# A nanobody against a STAS/SEC14 domain protein, substitution by substitution

The starting design was a nanobody set against a mostly helical surface of its target, a STAS/SEC14 domain-containing protein from Betaproteobacteria. Every structure here, like every gain, loss or unchanged result, was estimated by computation rather than measured.

Target sequence: MSYTMLWEPKGVYKHFAGFLSFQEYARSQEEVLGDSRVDDIRYVINDLLDIEGYAVAPEQAEYAAAFNRASALSNPRIRIAYVTNDKRLALLVKVVGALSAYELRVFPSLAEARSWACEGSSA

Starting nanobody: QVQLQESGGGLVEAGGSLRLSCLGSGLDLSDFLVGWFRQAPGKEREFVASIFVSDGGTNYADSVKGRFTISRDNAKNTVYLQMSSLKPEDTAVYYCAGASEDTDVVWGQGTQVTVSS

Predicted complex (target, then binder):
Amino acid sequence: MSYTMLWEPKGVYKHFAGFLSFQEYARSQEEVLGDSRVDDIRYVINDLLDIEGYAVAPEQAEYAAAFNRASALSNPRIRIAYVTNDKRLALLVKVVGALSAYELRVFPSLAEARSWACEGSSA
Amino acid sequence: QVQLQESGGGLVEAGGSLRLSCLGSGLDLSDFLVGWFRQAPGKEREFVASIFVSDGGTNYADSVKGRFTISRDNAKNTVYLQMSSLKPEDTAVYYCAGASEDTDVVWGQGTQVTVSS
Repeated sequence: MSYTMLWEPKGVYKHFAGFLSFQEYARSQEEVLGDSRVDDIRYVINDLLDIEGYAVAPEQAEYAAAFNRASALSNPRIRIAYVTNDKRLALLVKVVGALSAYELRVFPSLAEARSWACEGSSA
Repeated sequence: QVQLQESGGGLVEAGGSLRLSCLGSGLDLSDFLVGWFRQAPGKEREFVASIFVSDGGTNYADSVKGRFTISRDNAKNTVYLQMSSLKPEDTAVYYCAGASEDTDVVWGQGTQVTVSS
């Protein structure tokens, strides 16, 4: 197991390290959805800056997007941020993540991700 | 202005072949990940194939492996989906989509493929 999860007042921060597998990523999604606090959060941050490699194919990313669509039926306002400097992973997330019902974006730094994810909806 | 333009859809008999094209208009696709997606009536849009245009790295959905080939022609700024051994269950609207480091995802308008039995 190579991730940790921190529940914050309005969101979830996940930190991944080592080799990222689709199974580990999917388990992290299930952990969030299975927690009663999921109805109160506004964001999920997936911090991938410390991963050493990954094995996620586009059809697996499509499965993760379908999971997000199911989750959005109960809490449609969650923003999902990914933090990575890996150009190929960022493109995969952008293109396949567009099948997700949530607003989903990729950032090169945690500071940028938090700025976007925590943005209020007021004028 | 900045768009992906699909072409090449149509009616084809089962077992037949068809080539779809995805043209970058106002976009240089050379650093894009470009994907083909499809949506059959009453179903959600699903992944078909993708290509990293810079190096030609490809990936395919299991349902199309061995039958479909994604490719690129950088001189024409175009990505192709060659579909062979077509089945009625391949009937769908096919969309191309792509992104680079500097862009959000861009979707085409879609092209209908109908495979008659």

Numbering runs sequentially along each chain, without an antibody scheme. The binder's Leu33, Phe37, Phe52, Val105 and Trp107 covered a hydrophobic strip formed by target Leu91, Leu92, Val95, Ala98 and Leu99. Around it, binder Glu44, Asp55 and Glu101 formed salt bridges with target Arg69, Arg88 and Lys87, respectively. The CDR3 loop held target Lys94 through backbone hydrogen bonds, while framework Phe47 lay against target Pro58, Glu59 and Glu62. This design was the first template, meaning the best design so far, on which each trial was built.

## The hydrophobic strip and its rim

Trial 1, L33E+D55E+D102Y, gave a large predicted loss. Binder Leu33 had rested on target Leu91, Leu92 and Val95, Asp55 had paired with target Arg88, and Asp102 had only grazed target Lys94. The variant could not be placed reliably. Burying a charged glutamate among hydrophobic side chains is costly, which made L33E a plausible but unproven cause.

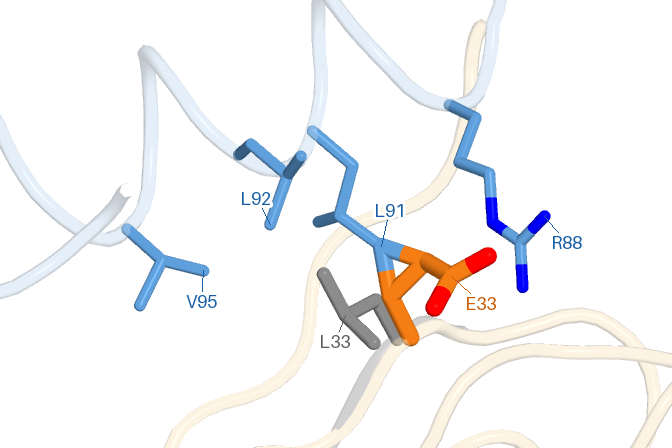
L33E beside target Arg88, Leu91, Leu92 and Val95, with the old side chain gray, the new one orange and target residues blue. These views use one predicted model apiece and draw its polar contacts as dashes; the discussion ignores those that don't recur across predictions.

In trial 2, N59I+E101Y+T103G left the prediction essentially unchanged. Binder Ile59 met target Pro58 as the asparagine had. Tyr101 gave up the salt bridge but lay against target Lys87 and Ala90, and Gly103 kept the backbone hydrogen bond to target Lys94, which needs no binder side chain. The template stayed as it was.

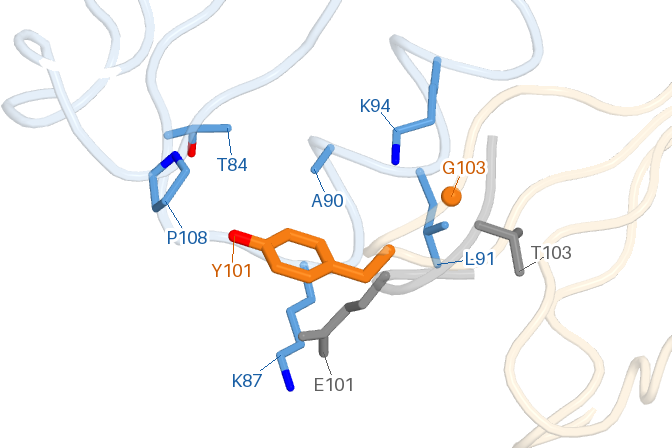
E101Y and T103G with target Lys87, Ala90, Leu91 and Lys94.

Trial 3, L33I+A99S+S100V, brought a predicted loss. Binder Ile33 touched the same hydrophobic residues as leucine, Ser99 added a hydrogen bond to target Lys94, and Val100 kept its backbone bond there. However, binder Glu101 lost its own bond to that lysine, and Phe47 slipped off target Glu59. The new β-branched side chains may have fitted less comfortably.

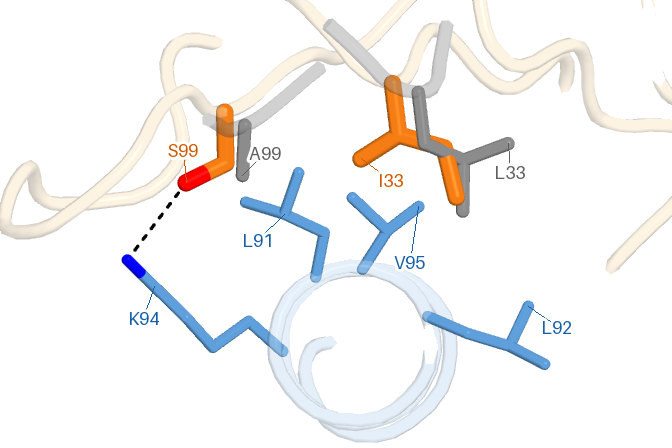
L33I and A99S near target Leu91, Leu92, Lys94 and Val95.

## CDR3 and the surroundings of target Lys94

S50R+S100Y+T103S produced a large predicted loss in trial 4. In CDR2, Ser50 had skimmed target Pro58, whereas Arg50 reached target Leu92, bringing a charge to the hydrophobic strip. Binder Tyr100 lost the backbone hydrogen bond to target Lys94, although Ser103 kept its own. Either bulky newcomer could have been responsible.

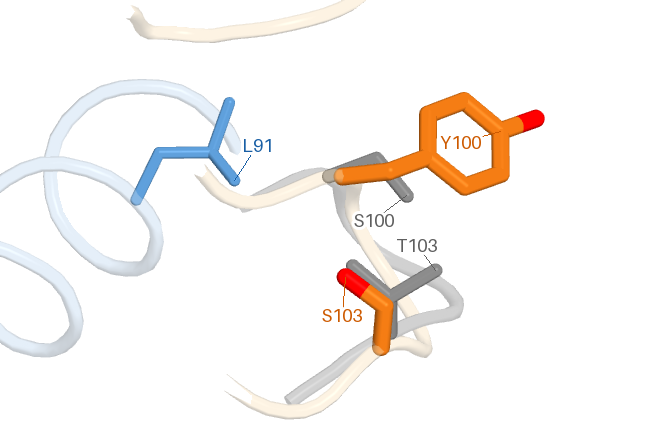
S100Y and T103S with target Leu91.

Trial 5 combined D31I+S100D+D102H, for a predicted loss. Binder positions 31 and 102 remained at the fringe of target Leu91 and Lys94, respectively, and Asp100 preserved the backbone bond to that lysine. Binder Phe47 left target Glu59, but that had also happened without penalty in trial 2, so the contacts did not explain the result.

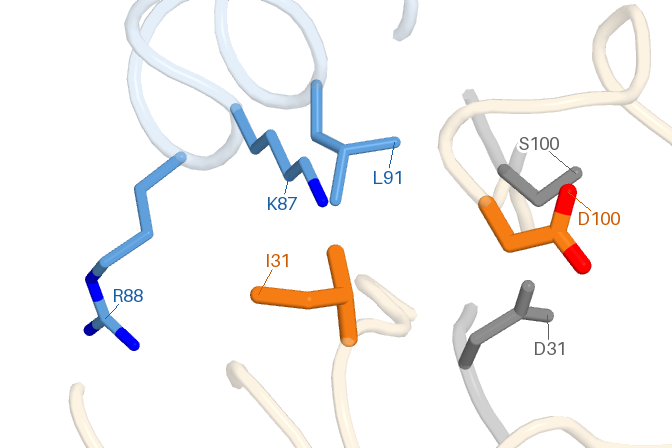
S100D and D31I near target Lys87, Arg88 and Leu91.

For trial 6, G57D+S100T+V105A, the prediction was neutral. Binder Asp57 formed a salt bridge with target Arg88 where glycine had made no lasting contact, and Thr100 retained the backbone bond to target Lys94. Shrinking binder Val105 loosened its contact with target Ala98. A benefit and a cost may have cancelled, and the variant was not adopted.

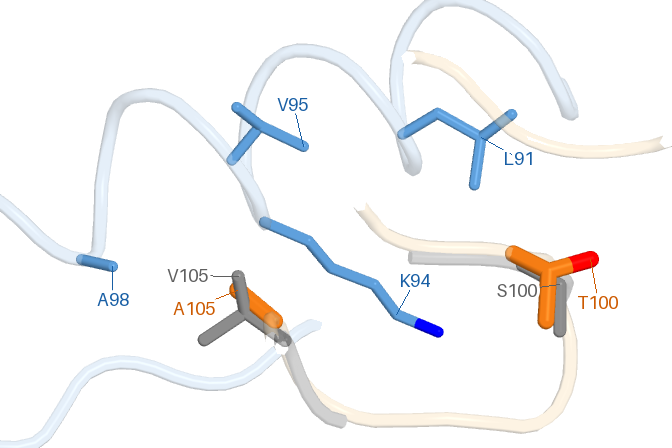
V105A and S100T with target Leu91, Lys94, Val95 and Ala98.

## The loops over target Arg88, Leu91 and Val95

A large predicted loss followed F52W+A99E+T103Q in trial 7. In the template, Phe52 lay across target Arg88 and Leu91, while Ala99 sat against target Lys94 and Thr103 bonded to it through the backbone. No dependable binding arrangement emerged for the variant. All the new side chains were larger, so crowding was one possible reason.

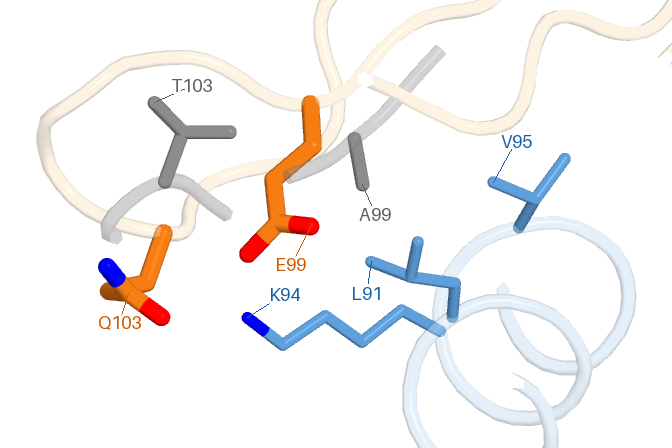
A99E and T103Q laid onto the earlier design's pose, with target Leu91, Lys94 and Val95.

Trial 8, L33R+G98S+S100G, also ended in a large predicted loss. The nanobody's position became uncertain, leaving no new contacts to read. As in trial 1, a charge had replaced binder Leu33 over the hydrophobic strip. Yet removing the glycine near target Val95 and adding one where Ser100 had bonded to target Lys94 could also have reshaped CDR3.

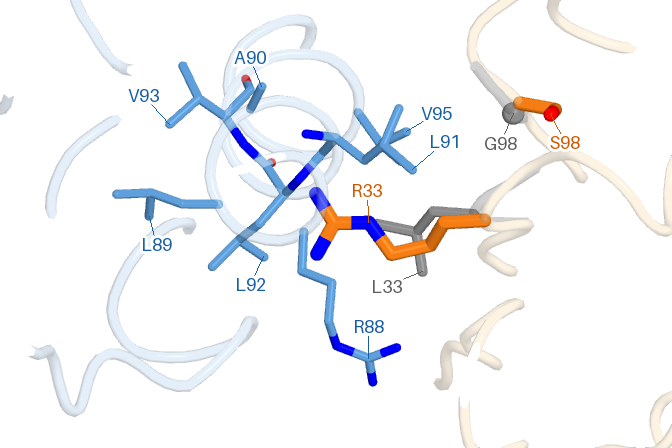
L33R and G98S laid onto the earlier design's pose, with target residues including Leu91, Leu92 and Val95.

With D31R+F52W+D55S, trial 9 registered a large predicted loss. The modelled complex was unreliable, but the chemistry suggested some strains. Serine could not replace binder Asp55 in its salt bridge with target Arg88, and Arg31 added positive charge near an already basic rim. Tryptophan may also have been too large for Phe52's place on target Arg88 and Leu91.

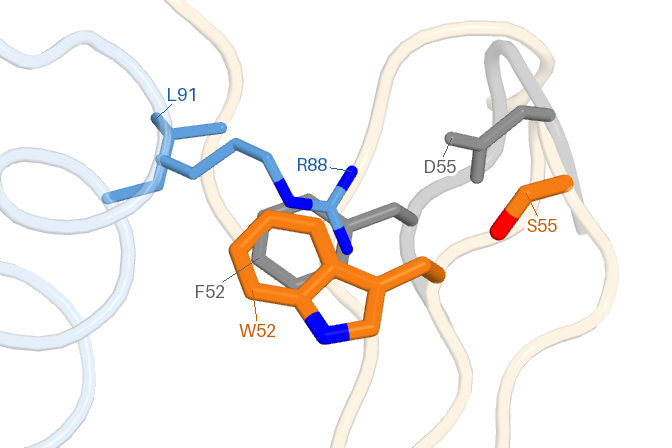
F52W and D55S beside target Arg88 and Leu91.

Trial 10 made A99L alone, and the outcome was a predicted loss. Binder Leu99 kept alanine's contact with target Lys94 and extended to target Val95. Meanwhile binder Leu33 lost Val95, and Phe52 picked up target Leu92. The larger side chain apparently displaced a neighbour, showing how a new contact can cost an existing one.

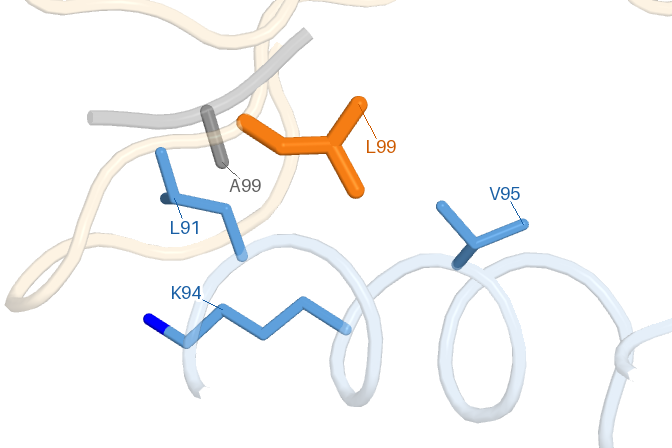
A99L among target Leu91, Lys94 and Val95.

In trial 11, D55N+S100R+E101D caused a large predicted loss. The template's Asp55 and Glu101 had paired with target Arg88 and Lys87, and Ser100 had bonded to target Lys94. The variant had no trustworthy placement. Neutralising one acid, shortening another and adding an arginine probably made a poorer match for this positively charged surface.

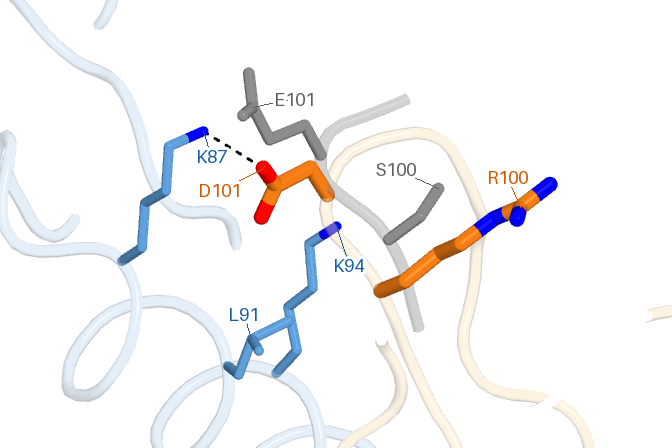
E101D and S100R near target Lys87, Leu91 and Lys94.

Trial 12, F32W+D55L+G98L, led to a large predicted loss. Binder Phe32 and Gly98 had made only glancing contact with target Leu91 and Val95, respectively, and may have had no room to grow. Leucine at binder position 55 removed a charged partner of target Arg88. Without a credible complex, these explanations remained guesses.

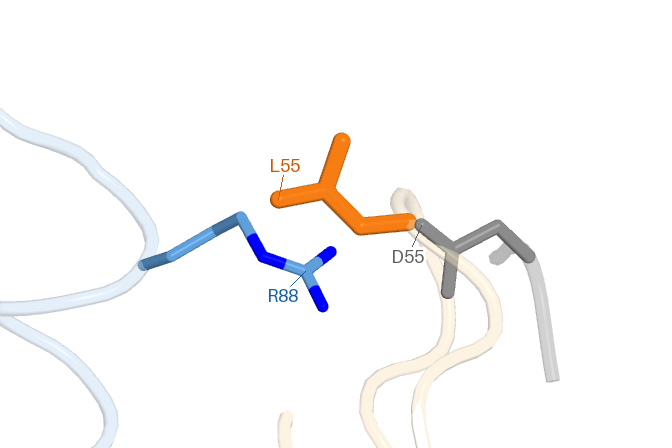
D55L laid onto the earlier design's pose, beside target Arg88.

Trial 13 made L33Y alone and delivered a predicted gain. Binder Tyr33 covered target Leu91, Leu92 and Val95, just as leucine had, while Glu101 lost its backbone bond to target Lys94. With the partners at position 33 unchanged, a likely explanation was that the broad, uncharged ring fitted them more fully. The L33Y design became the template.

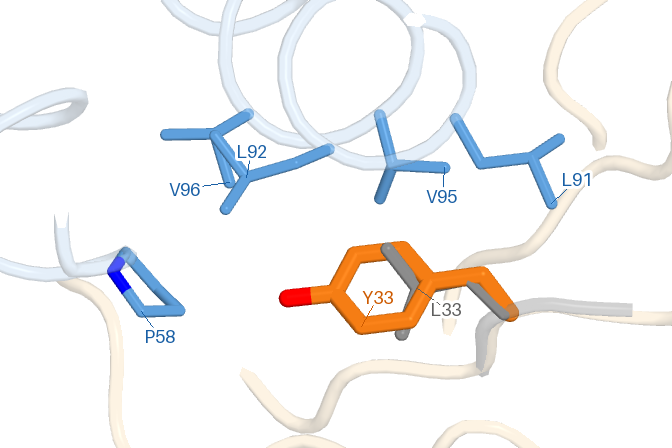
L33Y with target Pro58, Leu91, Leu92, Val95 and Val96.

## CDR2 and the edges of the site

F52M+E101D+V105L gave a large predicted loss in trial 14. Binder Met52 still met target Arg88 and Leu91, and Asp101 still paired with target Lys87. Leu105 kept target Ala98 but traded target Lys94, which valine touched in this template, for Val95. Binder Thr103 lost its bond to Lys94, and Trp107 parted from target Leu99. A shifted CDR3, the missing ring at 52, or both may have mattered.

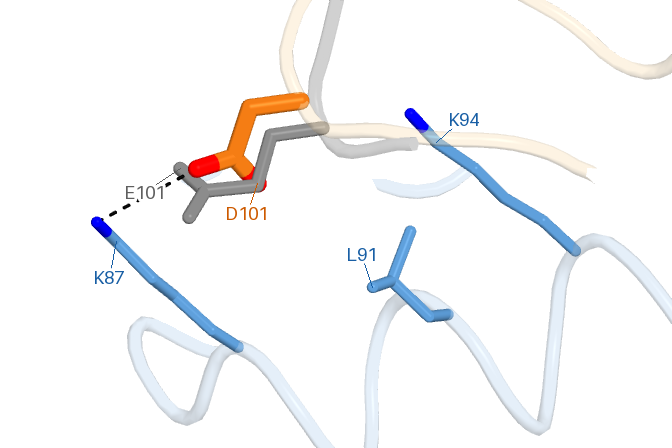
E101D near target Lys87, Leu91 and Lys94.

Trial 15, N59Y, made no appreciable difference to the prediction. Binder Asn59 had touched target Pro58, and the tyrosine spread onto target Ala57 as well. Extra coverage at this edge seemed to be worth little by itself, and the template kept its asparagine.

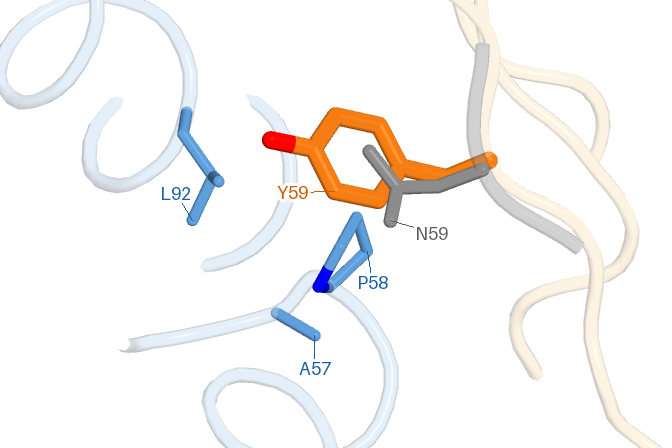
N59Y with target Ala57, Pro58 and Leu92.

In trial 16, the single substitution F52V resulted in a large predicted loss. With the ring that had spanned target Arg88 and Leu91 gone, the nanobody could no longer be positioned with confidence. Valine is hydrophobic too, but short and branched, so this position appeared to need the reach and flat face of an aromatic side chain.

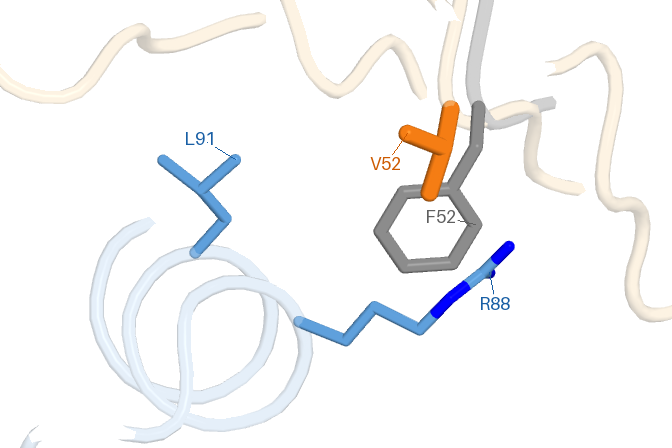
F52V beside target Arg88 and Leu91.

Trial 17 combined F52Y+G57D+N59Y, for a predicted gain. Binder Tyr52 retained the ring's contacts with target Arg88 and Leu91 and added a hydrogen bond to the Arg88 backbone. Asp57, replacing a glycine with no stable partner, formed a salt bridge with the same arginine. Tyr59 extended beyond target Pro58 to Ala57 and Glu59. Elsewhere, binder Ala61 reached target Glu59, and Glu101 regained its bond to target Lys94 as Val105 drew away from it.

No single substitution could take the credit. N59Y had been neutral alone and G57D had appeared in a neutral combination, but either might have acted differently here. All three entered the template.

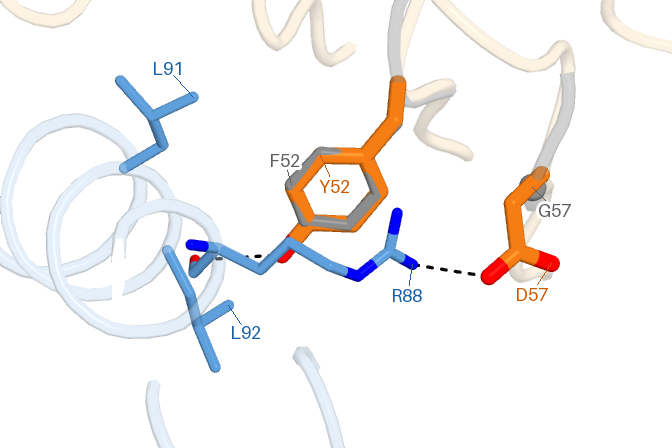
F52Y and G57D with target Arg88, Leu91 and Leu92.

## CDR1 and its neighbouring loops

S30G left the prediction level in trial 18. Neither serine nor glycine at this CDR1 position engaged the target consistently, which fitted the lack of effect. The template retained Ser30.

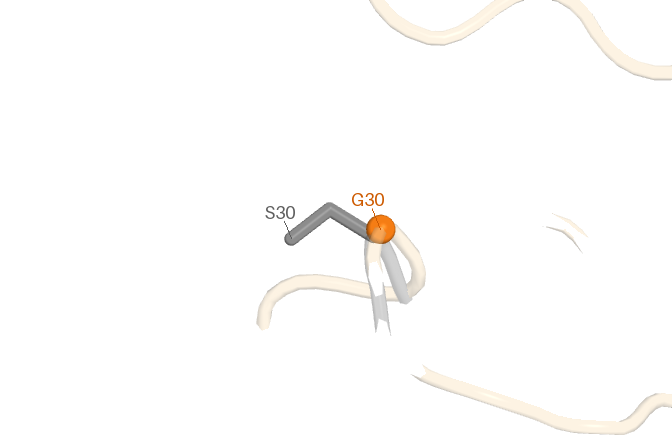
S30G, with no target residue close enough to be drawn.

Trial 19, D31L+Y52I+A97F, came out as a large predicted loss. Binder Ile52 still touched target Arg88 but lost the hydrogen bond and the contact with target Leu91. Position 31 lost its faint contact with Leu91, while Phe97 pressed against target Val95, which alanine had merely brushed. Binder Tyr33 and Ala99 separated from target Leu92 and Lys94, respectively. Binder Phe47 lost its bond to target Glu62, and Glu44 came close to that like charge. Removing the ring at 52 and adding bulk at 97 may together have shifted the interface.

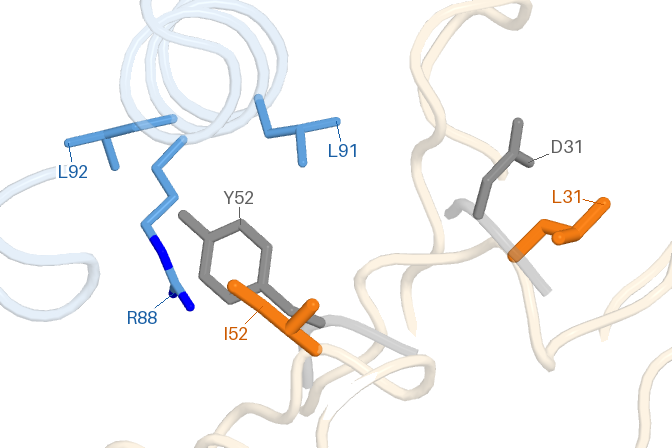
Y52I and D31L near target Arg88, Leu91 and Leu92.

## The interface as a whole

The best design came from trial 17 and carried L33Y+F52Y+G57D+N59Y. It represented a predicted gain over the start, with an interface modelled at moderate confidence.

Final nanobody: QVQLQESGGGLVEAGGSLRLSCLGSGLDLSDFYVGWFRQAPGKEREFVASIYVSDGDTYYADSVKGRFTISRDNAKNTVYLQMSSLKPEDTAVYYCAGASEDTDVVWGQGTQVTVSS

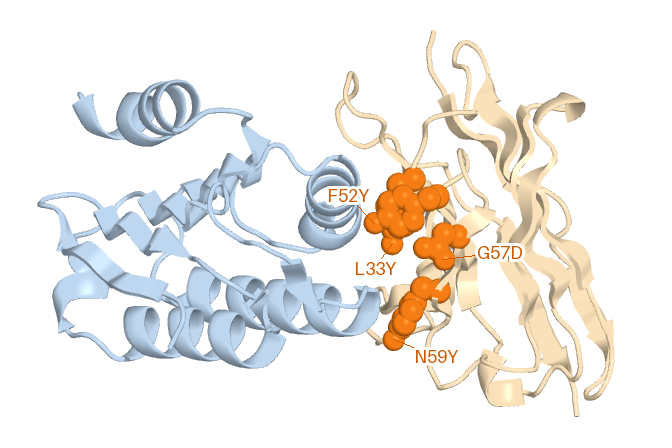
The whole final complex, with the target pale blue, the binder pale orange and the side chains that differ from the start as orange spheres.

The predictions favored aromatic side chains over the target's hydrophobic strip: tyrosine at binder position 33, and phenylalanine or tyrosine at 52. Framework Phe37 and Trp107 covered the rest of the strip, while Phe47 and Tyr59 lay at the edge around target Pro58. On the basic rim, the favored design placed acids, with Asp55 and Asp57 at target Arg88, Glu101 at target Lys87 and Glu44 at target Arg69. Every variant lacking Asp55 fared badly, though it was never changed alone, whereas Glu101 was replaceable in one combination. Target Lys94 was held mainly by the CDR3 backbone, which tolerated Thr100 or Gly103, alongside a small alanine at binder position 99.

The clearest things to avoid in these predictions were shrinking binder position 52 to valine and enlarging 99 to leucine. Combined substitutions also argued, less directly, against a charge at 33, tryptophan or other non-aromatic replacements at 52, added bulk at 97 and 98, and new arginines facing this hydrophobic, positively rimmed site.